Interviewer: The surface the binder covers takes in an exposed strand of ribosome-binding factor A, from a Chloroflexota bacterium, and helices near both ends of its chain.

The target sequence is: MSYRPQKIAAQLARELGQILAHEVSDPRLQQLIITRVTVSGDLKHARVLYGAPGSMADGQRLQATVSNAAGFLRHRVGQVMRIKLVPILDFRPDRGYWEGMDTVELLAQLESDAEPGDG

The starting minibinder is: MMIEVFPMTREDFEEAIRRTIEEFGKRAKLEIISENQMIIYFKNGRIVDLLYDDGFDILTVLN

This is the structural model for those sequences.
Amino acid sequence: MSYRPQKIAAQLARELGQILAHEVSDPRLQQLIITRVTVSGDLKHARVLYGAPGSMADGQRLQATVSNAAGFLRHRVGQVMRIKLVPILDFRPDRGYWEGMDTVELLAQLESDAEPGDG
Amino acid sequence: MMIEVFPMTREDFEEAIRRTIEEFGKRAKLEIISENQMIIYFKNGRIVDLLYDDGFDILTVLN
């Protein structure tokens, strides 16, 4: 079936979206869209990329607000997912959201970023 | 290793797969495992696993 780290990463992304939409009181945070979550292989850190209505600058201004909520969000995620080790959440605006970057462009980056013989 | 997760609908996933085949089909080996999974073997040796989960509406990218 699915690998446990993959399942944790997928559930983390889903639960964060649900908590932001339904459990935070700040309406600006309720409008955040989780667009990408990158989890370290040891599952200790998760970079959570978000989009928001308006401009990229509007989204950038929300970074402090959502980061101040990160402890609450991490706690709630741990309760819902019932896991012992919850990744530390690092929220950042997703430039690709405002620039319209899609999956194909991401794959092209992966193709070009890997150098032969270095891994 | 990095685990990247993208919330998206199945429709978005299918469009991403279609475009991936179109863009990379002649310069990478593409292995369709199922309606939910494709593996990409880039010529530089990088292997990318695209896995869609209908239960969470999530694309997972393992590389």
């Amino acid at each position: 079936m699915s690998y446990r780290p993959q399942k944790i990463a997928a559930q983390l992304a889903r639960e964060l979206g649900q908590i932001l939409a339904h459990e935070v009181s700040d309406p600006r945070l309720q409008q955040l869209i989780i667009t990408r979550v990158t989890v370290s292989g040891d599952l200790k850190h998760a970079r959570v990329l978000y989009g928001a209505p308006g401009s990229m600058a509007d989204g950038q201004r929300l970074q402090a607000t959502v980061s101040n909520a990160a402890g609450f969000l991490r706690h709630r995620v741990g309760q819902v997912m019932r896991i012992k080790l919850v990744p530390i959440l690092d929220f950042r605006p997703d430039r690709g959201y405002w620039e319209g970057m899609d999956t194909v462009e991401l794959l092209a980056q992966l193709e070009s970023d890997a150098e032969p013989g270095d891994g | 290793m990095m685990i990247e997760v993208f919330p998206m609908t199945r429709e978005d996933f299918e469009e991403a797969i279609r475009r991936t085949i179109e863009e990379f089909g002649k310069r990478a080996k593409l292995e369709i495992i199922s309606e939910n999974q494709m593996i990409i073997y880039f010529k530089n040796g990088r292997i990318v696993d695209l896995l869609y989960d209908d239960g969470f509406d999530i694309l997972t990218v393992l590389n």

How do they meet?

Designer: The binder's first strand pairs with the target's, through backbone hydrogen bonds from binder I3 and V5 to target V39 and V37. Other binder side chains cover target Q6 to R14 and D102 to E111. All structures and binding effects here are computed, not measured, and may be mistaken.

Interviewer: Would you expect E4→D + A16→M + Q37→E to destabilise the complex?

Designer: No, it is likely stabilised. On the binder's first strand, the shorter D4 keeps the salt bridge to target R36 and adds a hydrogen bond to T38. In the binder's helix, A16 rested on target T103, while M16 only grazes T103 and V104. Binder position 37 makes no steady contact either way. No mutation can take sole credit, but together they become the current lead.

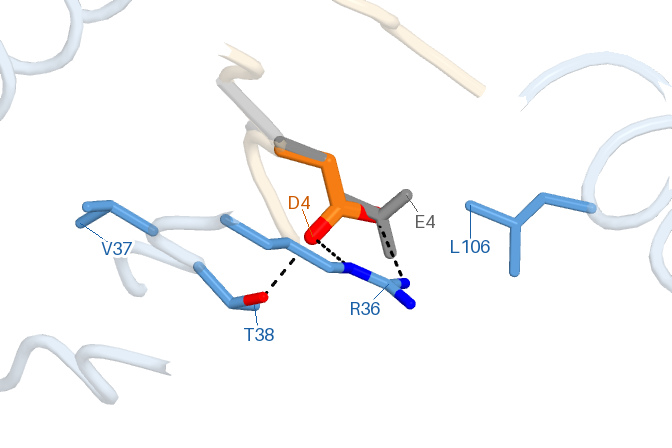
E4→D beside target R36 and T38, with the old side chain gray, the new one orange and target residues blue. Here and below, any dashes link polar atoms that lie close in one sampled model; the description keeps to bonds found in a majority of the models.

Interviewer: Is this binder improved by L51→F?

Designer: It appears so, and F51 is carried forward. Neither residue at this fourth-strand position touches the target steadily in this comparison. Binder N44 gains a hydrogen bond to target L110's backbone, so any benefit may be indirect.

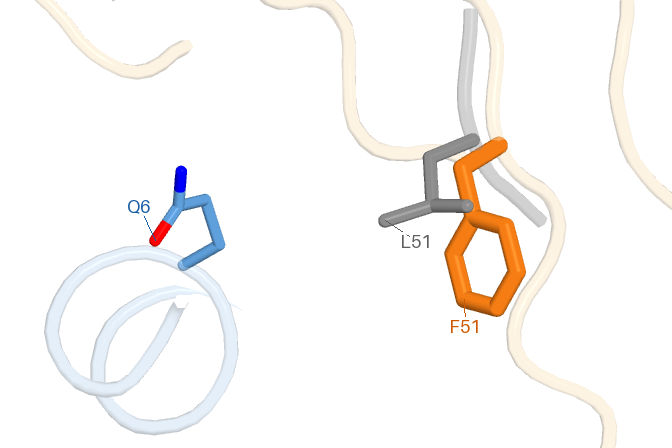
L51→F near target Q6.

Interviewer: Is the L62→D variant going to bind worse?

Designer: Yes, far worse, by prediction. Near the binder's end, L62 lies against target Q6, and aspartate loses that contact. The first strand also loses packing on target T38 and V37, suggesting the disturbance spreads.

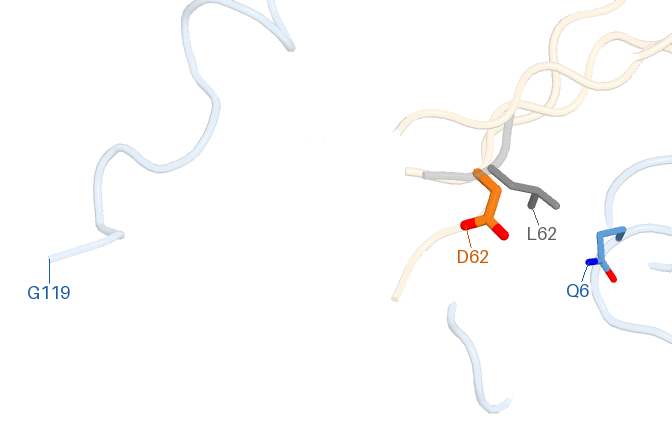
L62→D with target Q6 and G119.

Interviewer: Is M2→H + D4→T + R27→K a gain or a loss?

Designer: Seemingly a large loss. In the current lead, M2 covers target T38 and S40, D4 bonds to R36 and T38, and the loop residue R27 pairs with E111. Threonine cannot form D4's salt bridge, but the variant has no reliable modelled placement, so the cause is uncertain.

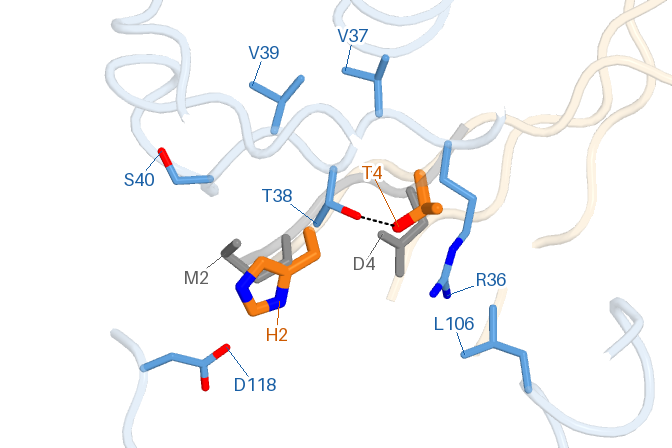
D4→T and M2→H along target R36 to S40.

Interviewer: Would F56→Q + L62→Q destabilise the complex?

Designer: Yes, likely by a lot. On the binder's fifth strand, F56 spreads over target A10, Q11 and R14, whereas glutamine reaches only R14. Binder Q62 keeps contact with target Q6 and adds a hydrogen bond. Losing two hydrophobic side chains probably outweighs that bond.

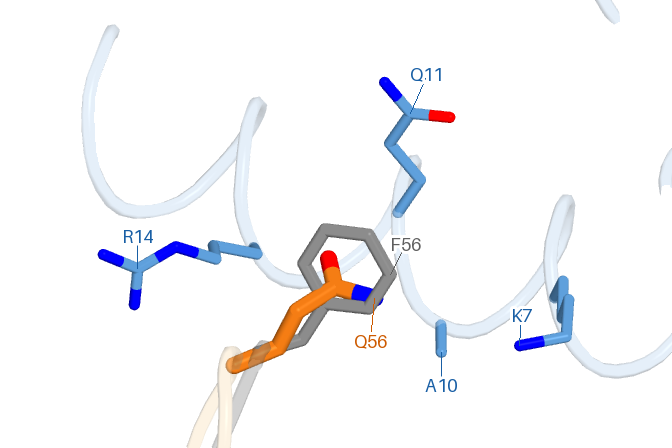
F56→Q beside target A10, Q11 and R14.

Interviewer: Does M2→E + D4→E + M16→L improve the binder?

Designer: It appears not; binding worsens. Binder E2 keeps target T38 but loses S40, and E4 makes neither of aspartate's bonds to R36 and T38. L16 sits against target T103 and V104. Since E4 did reach R36 in the starting design, its neighbours may matter too.

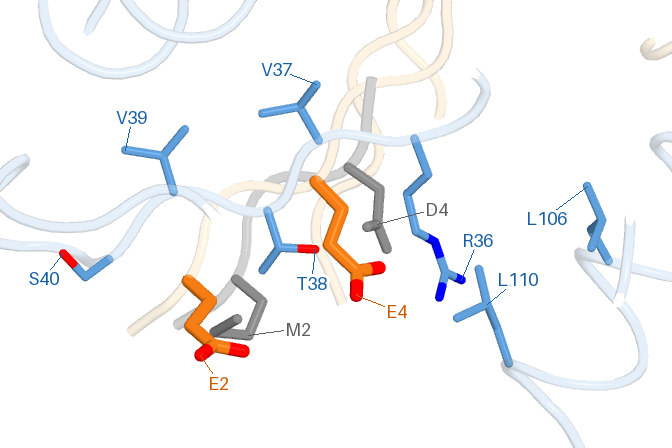
D4→E and M2→E along target R36 to S40.

Interviewer: Will the I58→K variant bind worse?

Designer: Yes, far worse in the prediction, with no dependable docked structure. I58, on the fifth strand, rests on target A10. Lysine would presumably put a charge against that nonpolar patch, close to the positive K7 and R14.

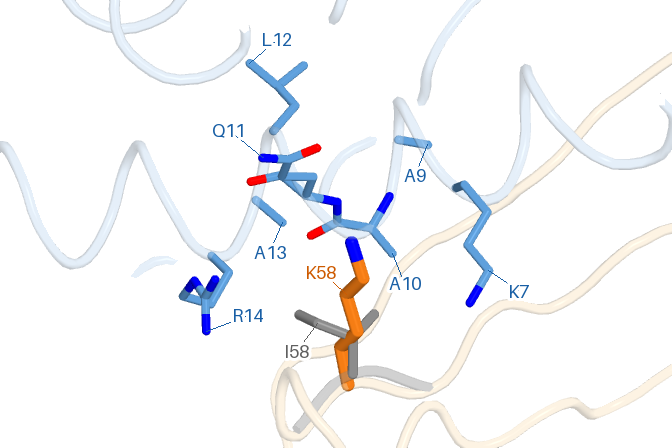
I58→K laid onto the earlier design's pose, near target K7, A10 and R14.

Interviewer: In your view, is D12→K + D57→L a gain or a loss?

Designer: Seemingly a gain, and it becomes the current lead. Neither aspartate touched the target steadily, nor does K12 in the binder's helix. L57, on the fifth strand, now meets target T103, and binder D54 gains a salt bridge and a backbone hydrogen bond to R14. A few contacts elsewhere lapse. Leucine plausibly suits threonine's methyl group, though neither mutation is isolated.

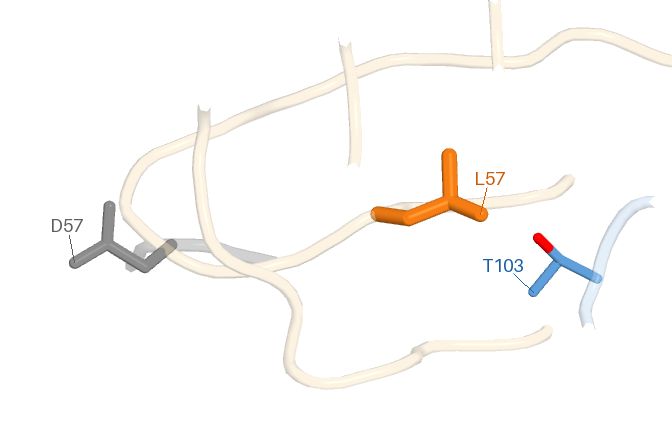
D57→L beside target T103, with the old binder laid onto the new pose.

Interviewer: Would you expect M16→Q to destabilise the complex?

Designer: Yes, it is likely destabilised. Methionine only brushes target T103 and V104, while glutamine hydrogen-bonds to T103's side chain and backbone. But binder F6 and L57 both lose T103, so the polar bonds may come at the cost of more useful packing.

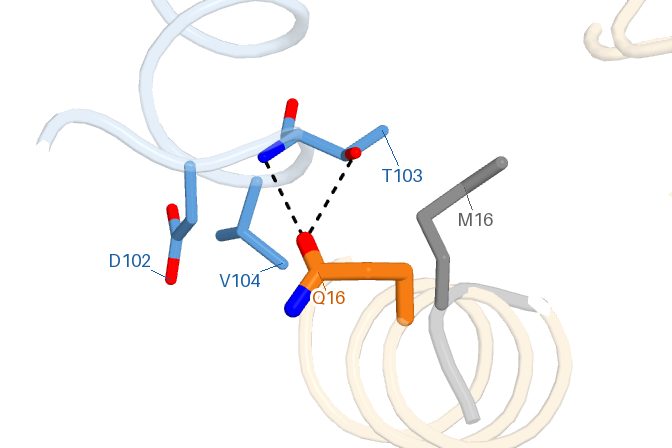
M16→Q beside target D102, T103 and V104.

Interviewer: Is the binder improved by P7→G?

Designer: It appears not; binding worsens sharply. Proline ends the first strand against target T35, which glycine hardly reaches. Glycine's flexibility probably also loosens the paired strand.

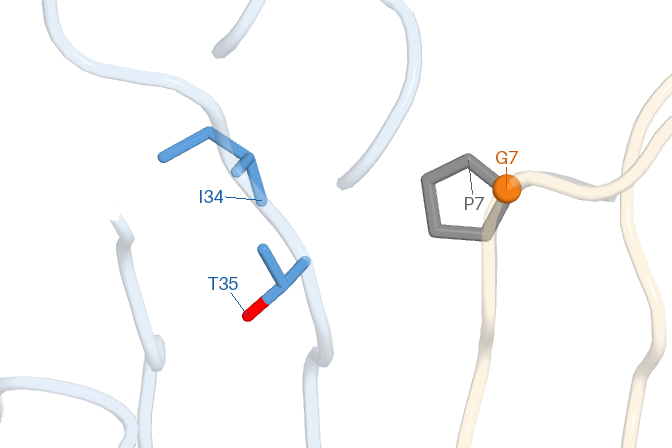
P7→G beside target I34 and T35.

Interviewer: Is the N44→Y variant going to bind worse?

Designer: No, about equally, as modelled. In this binder loop, asparagine hydrogen-bonds to the backbone of target L110 and E111. Tyrosine instead lies along A114, E115 and P116, apparently an even trade. The current lead keeps N44.

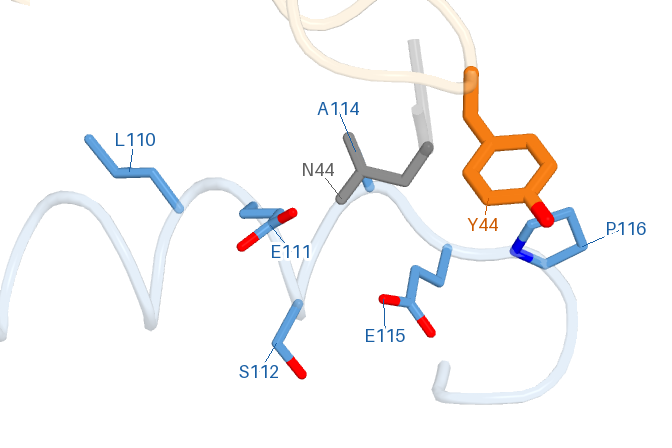
N44→Y with target L110, E111 and A114 to P116.

Interviewer: Is V48→W a gain or a loss?

Designer: Seemingly a loss. Valine, on the fourth strand, skims target L107 and L110, and tryptophan presses against both, plus E111. However, binder F6, T20 and R27 lose target T103, L107 and E111 respectively. The bulky ring may wedge that helix away.

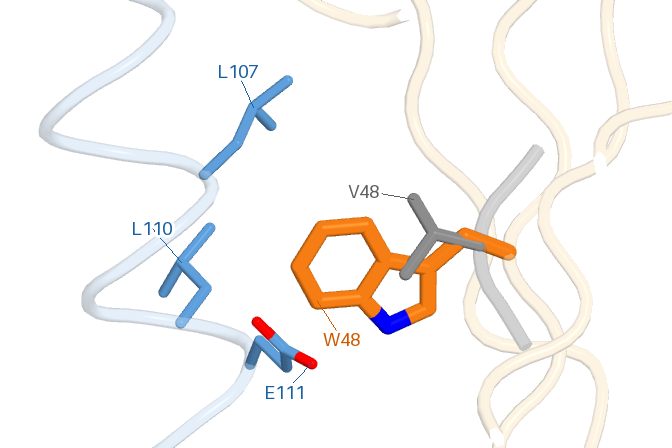
V48→W against target L107, L110 and E111.

Interviewer: Would M8→S + E37→M + V48→A destabilise the complex?

Designer: Yes, that is likely. Binder loop residue 8 loses its light touch on target T103. On the third strand, E37 by now hydrogen-bonds to target M1's backbone, and methionine trades that for contact with Y3. Binder A48 just grazes target L110, and I58 slips off A10. Any of these could contribute.

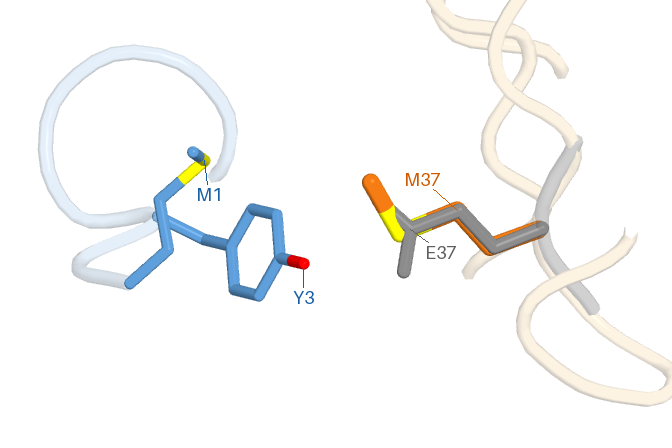
E37→M near target M1 and Y3.

Interviewer: Does E37→D + F42→N + F56→W improve the binder?

Designer: It appears not; binding is much worse. The shorter D37 loses the bond to target M1. On the third strand, F42 covered target L107 and E111, but asparagine leaves the leucine. W56 keeps target A13 and R14, yet binder D54 loses its bonds to R14. The blame cannot be divided.

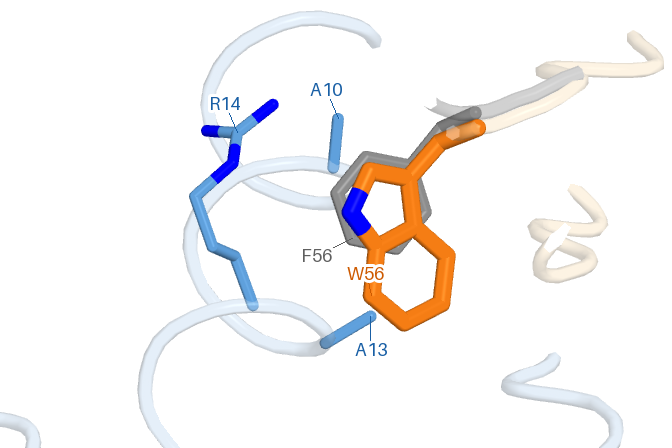
F56→W beside target A10, A13 and R14.

Interviewer: Will the L59→A variant bind worse?

Designer: No, the prediction is about equal, and L59 stays. This fifth-strand leucine only skirts target L106, L107 and L110. Alanine meets L110 as nearby contacts reshuffle, so bulk here seems dispensable.

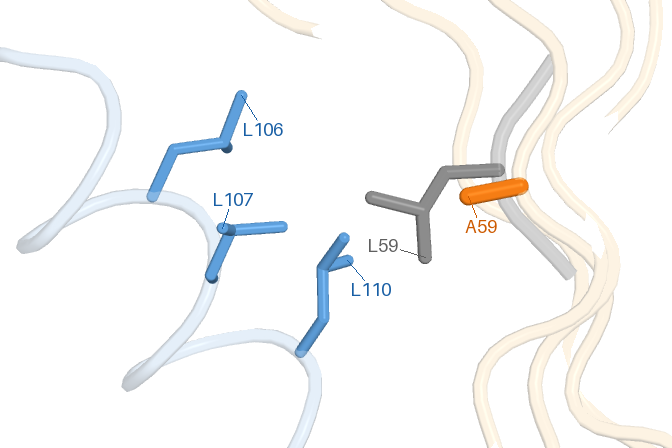
L59→A near target L106, L107 and L110.

Interviewer: Do you see R19→N as a gain or a loss?

Designer: Seemingly a loss. From the binder's helix, arginine forms a salt bridge with target D102 and lies on V104. Short, neutral asparagine loses the bridge and scarcely reaches V104, while binder L57 loses T103. Charge and reach probably both matter.

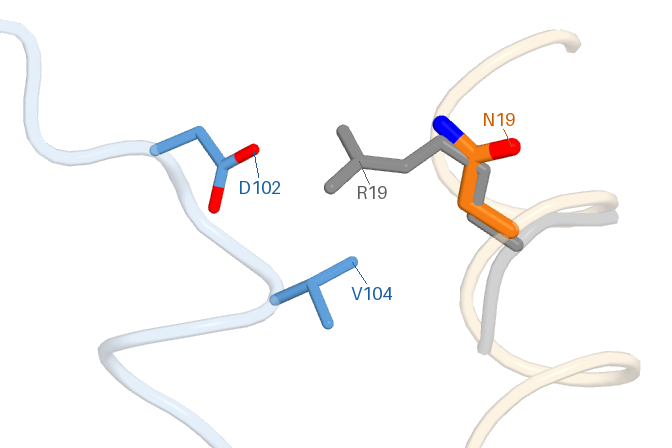
R19→N beside target D102 and V104.

Interviewer: Which design comes out best overall?

Designer: The one carrying E4→D + D12→K + A16→M + Q37→E + L51→F + D57→L. It is predicted to bind far better than the start, with a confidently modelled interface.

Its sequence is: MMIDVFPMTREKFEEMIRRTIEEFGKRAKLEIISENEMIIYFKNGRIVDLFYDDGFLILTVLN

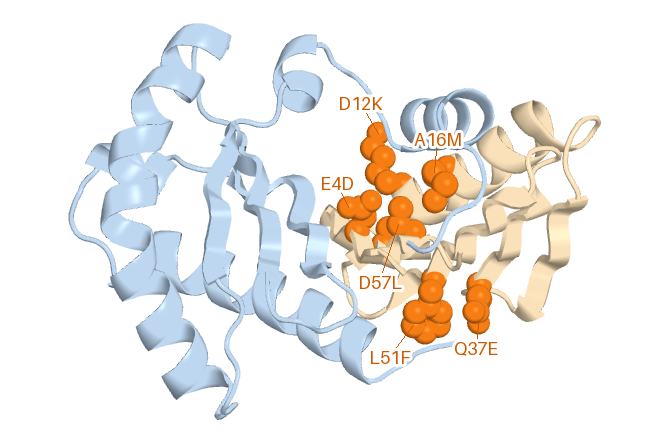
The final complex, with the target pale blue, the binder pale orange and side chains that differ from the start as orange spheres.

Interviewer: What does this target want from a binder?

Designer: The predictions favor a strand paired through binder I3 and V5, with D4 engaging target R36 and T38, and a rigid P7 against T35. They favor hydrophobic side chains on both helices: binder F56 and I58 over target A10, A13 and R14, F6 and L57 on T103, and F24, I40, F42 and L50 around L107. Complementary charges border these patches, with binder R19 at target D102, R27 at E111 and D54 at R14.

Binder positions 44 and 59 look tolerant. The predictions argue against lysine at 58, aspartate at 62, glycine at 7, tryptophan at 48, asparagine at 19 and glutamine at 16. A new contact seems worth little when it displaces packing the interface already has.